# Fitting a minibinder to a bacterial four-helix bundle

The surface this binder covers is a patch of valine, isoleucine, leucine and phenylalanine side chains, bordered by serine, threonine and charged residues. It belongs to a bacterial four-helix bundle protein and draws on the beginning, middle and end of the chain.

Target sequence: MKTANVVKDKSLAFGVRIVRMVRHLLKDSTYAEHPIFAQILKSGTSIGANIREAEHAESIDDFKHKLKIALKEANETLYWLEILFRSNYVSEKEYESMICDCTEINKILVSIINTLNKKSK

Starting binder, 71 residues: MTLKEILKEFAKSDFDPKAVIDKIFEIGDEDLIDIIIDMYVALGIAAPNNPELTKELRKKFAEVVKEEVKQ

All structures here are computer models of the complex, and every outcome is a prediction drawn from them, with nothing measured.

The binder meets the target with its third and fourth helices. From the third, V41, A42 and I45 cover nonpolar target residues including V7, F63 and I112, while D38 hydrogen-bonds to the target's S111 and T115. From the fourth, L53, L57 and F61 lie along the target's F63, I60 and L116. In the binder loop between them, N49 and N50 make hydrogen bonds around the target's E55.

Each candidate carries one substitution in the binder and is compared with the reference, the best design so far. At first, that is the starting binder.

## Y40→V

Predicted binding is unchanged by Y40→V. This third-helix tyrosine only grazes the target's A4, and the smaller valine makes no lasting contact. The ring apparently contributes little, and the reference keeps Y40.

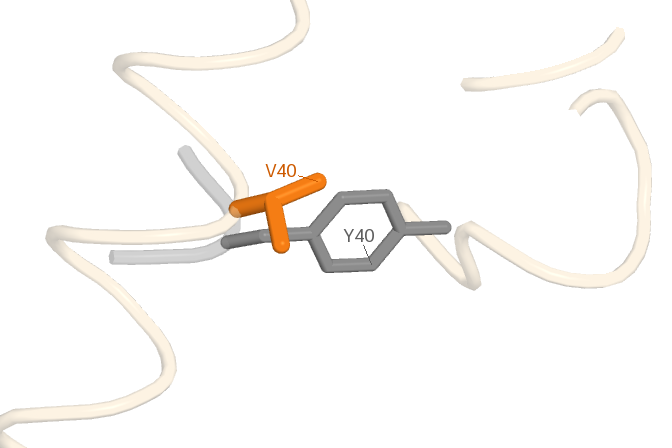
Y40→V in close-up, with no target residue near enough to draw; close-ups show the old side chain in gray, the new in orange and target residues in blue. Dashes in these pictures mark polar contacts in a single prediction; only those that persist from model to model count as bonds in the text.

## F61→M

The substitution F61→M is predicted to be harmless, though it brings no gain. Phenylalanine rests against the target's T115 and L116, while methionine holds neither, and the binder's L57 also loses L116. However, the binder's M39 now reaches both residues, and its I35 meets the target's K118. These new contacts may make up for the lost ones. F61 stays.

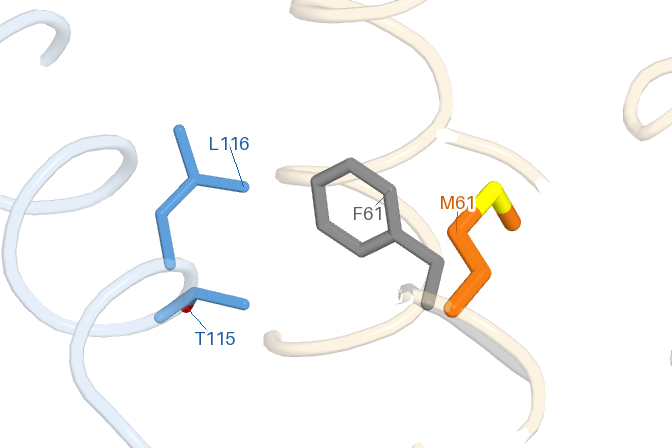
F61→M with the target's T115 and L116.

## L57→Y

With L57→Y, the modelled interface deteriorates sharply. Leucine sits among the target's I60, F63 and L116, a nonpolar setting that suits it. The tyrosine candidate yields no reliable binding arrangement, so its contacts are unknown. A long, rigid ring tipped with a hydroxyl is probably too much for this space, and leucine is retained.

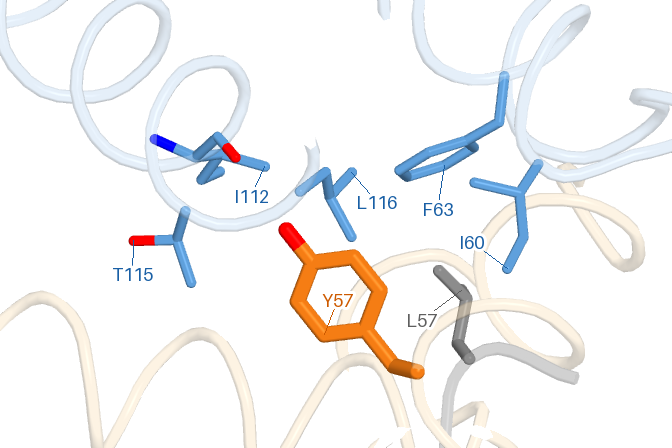
L57→Y laid onto the reference pose, with the target's I60, F63, I112, T115 and L116.

## Q71→M

Q71→M leaves predicted binding about where it was. This is the binder's C-terminal residue, and neither polar glutamine nor nonpolar methionine settles against the target. The reference is unchanged.

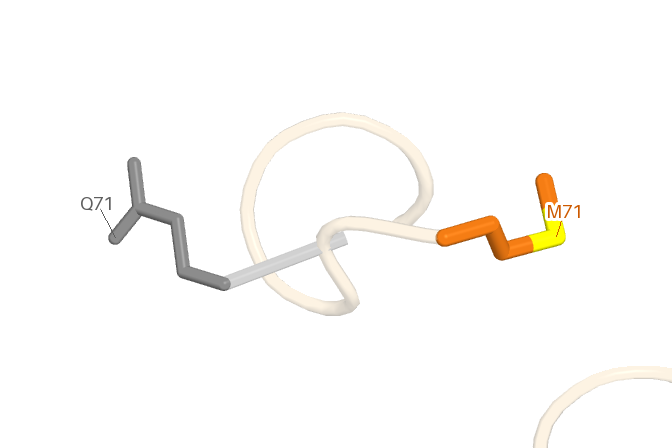
Q71→M with the old binder laid onto the new pose and no target residue close enough to draw.

## V20→I

V20→I is neutral in the prediction. The position lies in the binder's second helix, where neither side chain has a persistent target contact. Isoleucine's extra carbon adds nothing evident to the interface, so valine remains.

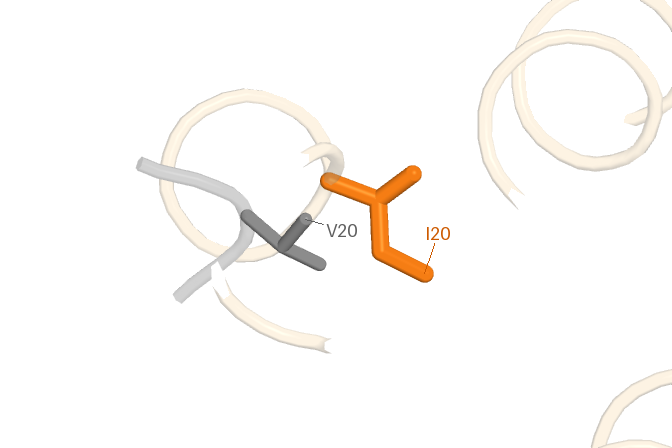
V20→I, with no target residue within drawing range.

## I45→R

Predicted binding is greatly reduced by I45→R. The isoleucine nestles among the target's V7, K8, I51, A54 and F63, and its backbone hydrogen-bonds to K8. With arginine, the complex cannot be modelled with confidence. Burying a long, charged side chain in this largely nonpolar pocket is likely to be costly, and the substitution is dropped.

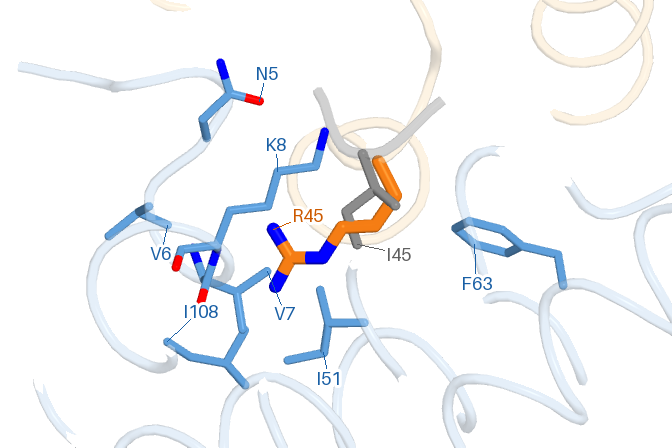
I45→R superimposed on the reference pose, with target residues including V7, K8, I51 and F63.

## Q71→N

Shortening the terminal side chain with Q71→N makes no real difference to predicted binding. Like glutamine and methionine, asparagine finds no steady partner on the target. The end of the chain seems indifferent to these changes, and Q71 is kept.

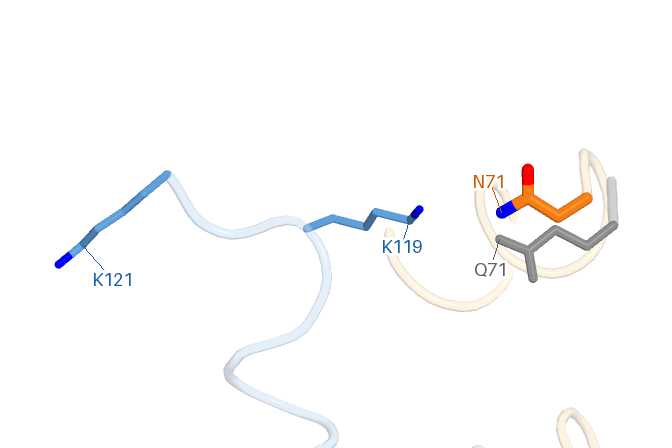
Q71→N with the target's K119 and K121.

## D38→N

D38→N is predicted to be very harmful. Aspartate hydrogen-bonds to the target's S111 and T115 and packs against them and I112. Asparagine keeps all of this and adds a hydrogen bond to the backbone of S111, so the contacts do not explain the loss.

Charge might: a carboxylate accepts hydrogen bonds from hydroxyls more strongly than a neutral amide does, and this end of the target is rich in lysine. D38 remains in the reference.

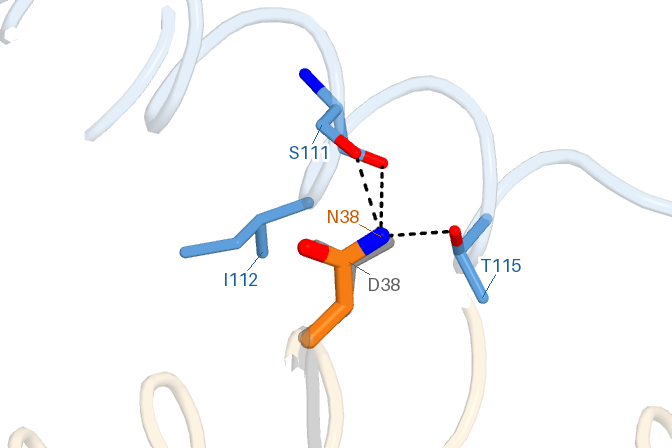
D38→N with the target's S111, I112 and T115.

## K60→Q

The modelled interface holds steady with K60→Q. The binder's fourth-helix lysine lies against the target's I60 and L116 and hydrogen-bonds to the backbone of K118. Glutamine keeps that packing, adds the target's K119 and bonds to the backbone of L116 instead. It looks like an even trade, and the reference keeps lysine.

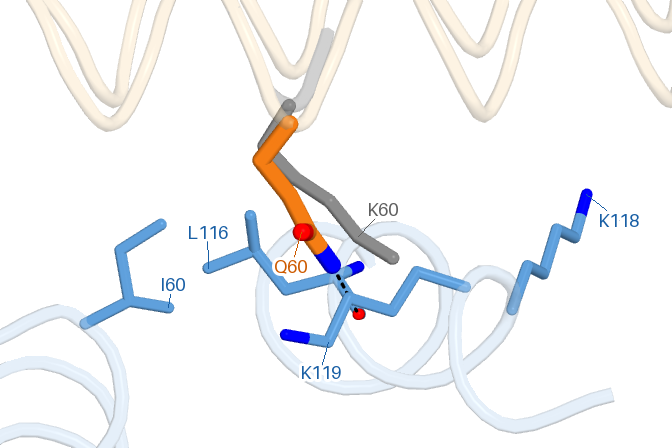
K60→Q with the target's I60, L116, K118 and K119.

## I35→L

The I35→L candidate is inferior by the score. Both side chains touch the target's T115 from the binder's third helix, so the contacts offer no clear cause. Isoleucine branches closer to the backbone and may fit the threonine more snugly. I35 is retained.

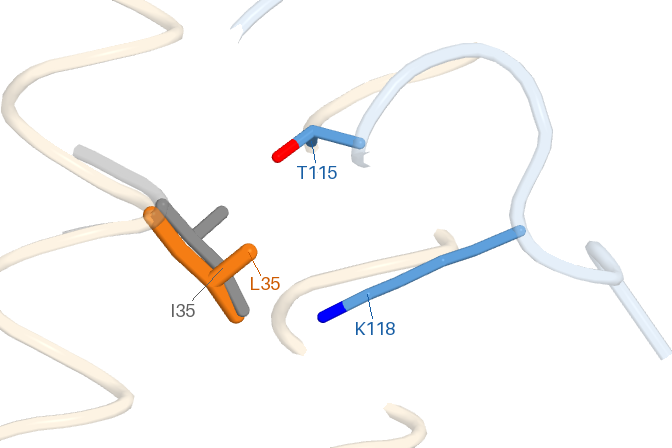
I35→L with the target's T115 and K118.

## V41→Y

With V41→Y, the modelled interface improves. Valine touches the target's V6, V7 and I112, and tyrosine keeps these while extending to I108. The binder's I45 stops packing against the target's K8, but the net result is favorable. The larger side chain probably covers nonpolar surface that valine leaves open. This candidate becomes the reference.

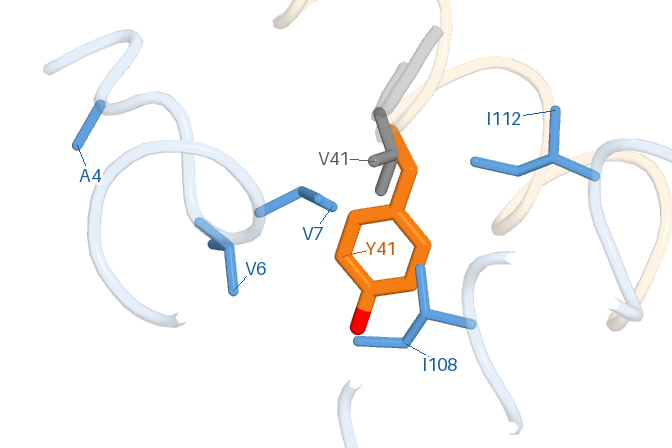
V41→Y with the target's A4, V6, V7, I108 and I112.

## I45→Y

I45→Y sharply reduces predicted binding. In the current reference, isoleucine contacts the target's V7, I51, A54, E55 and F63. Tyrosine loses A54 and E55, and the disturbance spreads: the binder's Y41 parts from V7, and its N50 no longer bonds to the backbone of E55.

New contacts from the binder's Y40 to the target's T3, and a salt bridge from its E68 to the target's K118, do not compensate. Taken with the arginine result, this suggests a pocket too tight for bulky replacements. I45 stays.

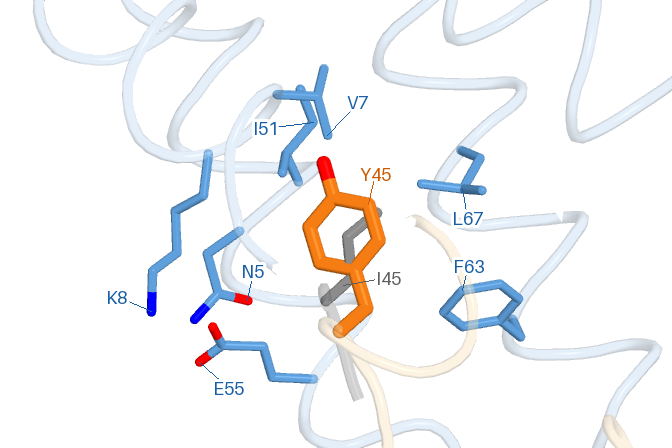
I45→Y with target residues including V7, I51, E55 and F63.

## L53→F

Under L53→F, the modelled interface deteriorates badly. This fourth-helix leucine rests on the target's I60 and F63 in the reference, while the phenylalanine candidate has no dependable pose. Both residues are hydrophobic, so the ring's size and flat shape are the likelier problem. Leucine is kept.

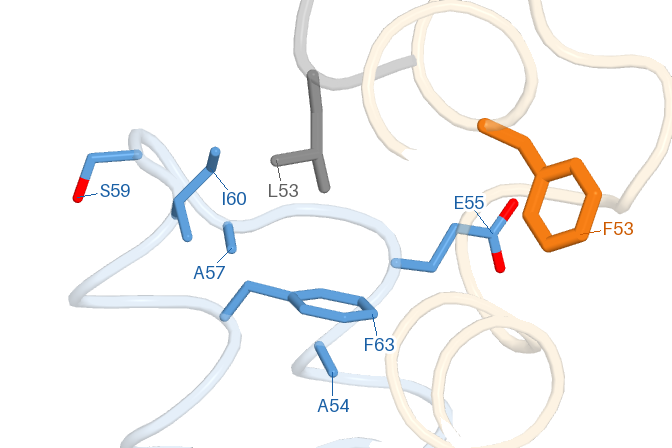
L53→F placed on the reference pose, with target residues including A54, A57, I60 and F63.

## Y41→M

Y41→M is predicted to be harmless. Methionine gives up tyrosine's contact with the target's V7, keeps V6, I108 and I112, and forms a backbone hydrogen bond to the target's N5. Both residues reach I108, which valine does not, so reach may matter more here than an aromatic ring. With no clear advantage to methionine, Y41 remains.

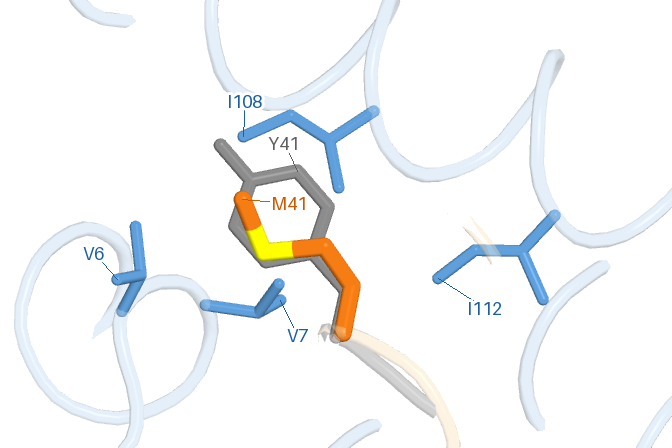
Y41→M with the target's V6, V7, I108 and I112.

## K60→A

Predicted binding is essentially unchanged by K60→A. Alanine loses the lysine's packing on the target's I60 and L116 and its hydrogen bond to the backbone of K118, touching only K119. The lysine's contacts seem to bring little net benefit, but trimming them away gains nothing either, and the reference stands.

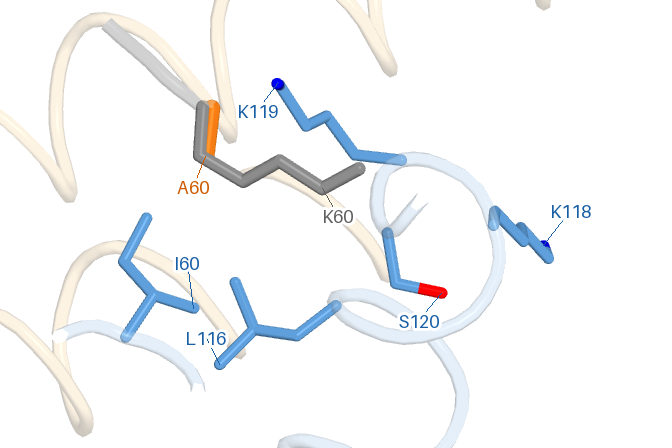
K60→A with the target's I60, L116, K118, K119 and S120.

## L57→V

The L57→V candidate scores level with the reference. Valine still meets the target's I60 and F63 but falls short of L116. Nearby, the binder's L53 gains the target's A57, while its I45 and E56 lose the target's E55 and I60, respectively. The site appears to tolerate a smaller aliphatic residue much more readily than tyrosine. L57 is carried on.

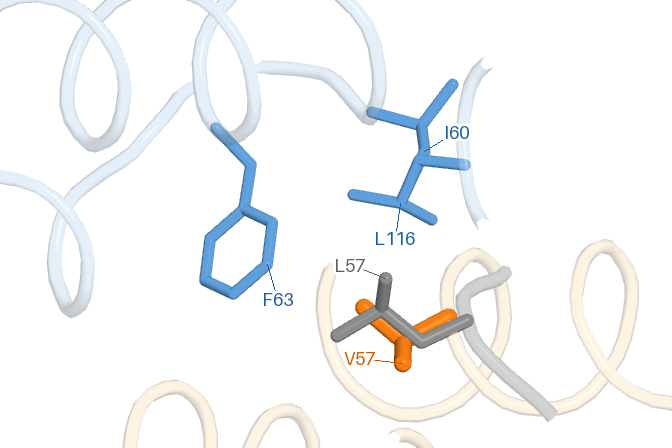
L57→V with the target's I60, F63 and L116.

## K60→E

Reversing the charge with K60→E is predicted to be helpful. Glutamate keeps only the contact with the target's L116, losing I60 and the hydrogen bond to the backbone of K118, so direct contacts do not account for the gain.

The target's K118 and K119 are close, and a negative charge may be attracted to them even without a steady salt bridge. That would fit glutamine and alanine, which remove the positive charge without a predicted benefit. The new reference carries both Y41 and E60.

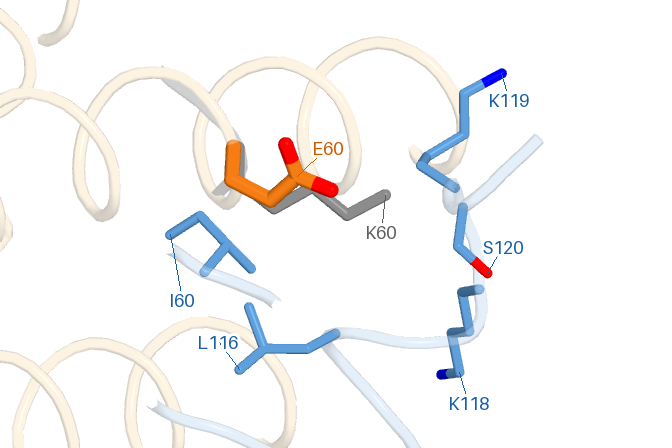
K60→E with the target's I60, L116, K118, K119 and S120.

## D38→N

On this reference, D38→N again reduces predicted binding by a wide margin. Asparagine preserves the hydrogen bonds to the target's S111 and T115 and the packing around I112. The binder's E60 even gains a salt bridge to the target's K119, which its E63 now touches too. The contacts still show no cause, but the same result in both backgrounds supports a role for aspartate's charge. D38 stays.

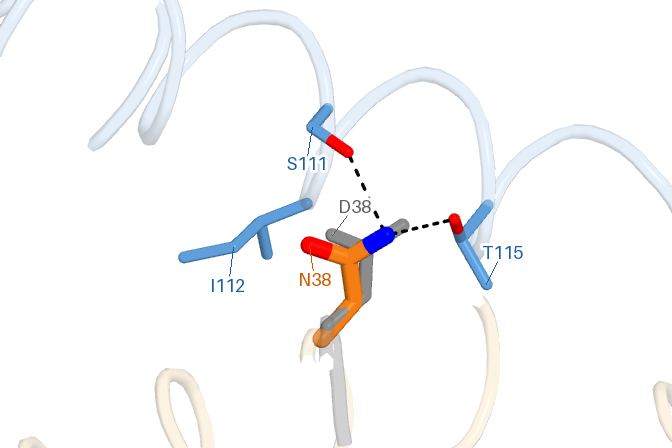
D38→N with the target's S111, I112 and T115.

## What this target wants from a binder

The best design overall combines V41→Y and K60→E. Its predicted binding is greatly improved over the start, and its interface is modelled with confidence.

Final binder: MTLKEILKEFAKSDFDPKAVIDKIFEIGDEDLIDIIIDMYYALGIAAPNNPELTKELRKEFAEVVKEEVKQ

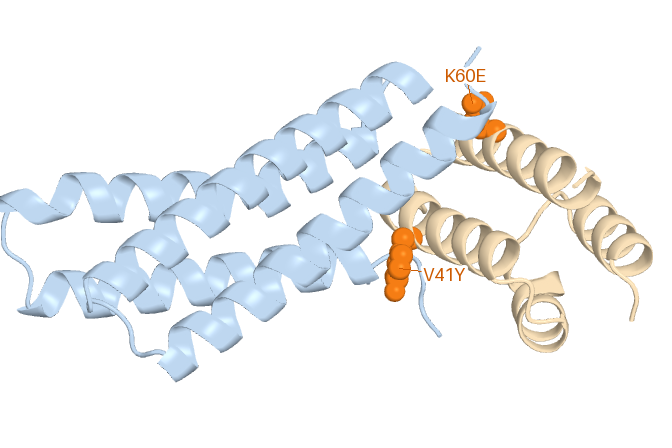
The whole final complex, with the target in pale blue, the binder in pale orange and the side chains that differ from the start as orange spheres.

The predictions favor aliphatic side chains of modest size around the target's F63: isoleucine at binder position 45, leucine at 53, and leucine or valine at 57. Aromatic replacements at all three, and arginine at 45, are predicted to be very harmful. Binder position 41 has more room, and favors a tyrosine or methionine long enough to reach the target's I108.

Along the target's C-terminal helix, the models prefer acidic binder residues: aspartate at 38, facing S111 and T115, and glutamate at 60, near K118 and K119. Isoleucine is favored over leucine at binder position 35. The binder's N49 and N50 keep their hydrogen bonds around the target's E55 in the final model, though neither is tested by substitution, while positions 20, 40, 61 and 71 tolerate the changes tried.

By these predictions, the things to avoid are crowding the nonpolar center of the site and neutralizing the binder's D38, even when its hydrogen bonds appear to survive.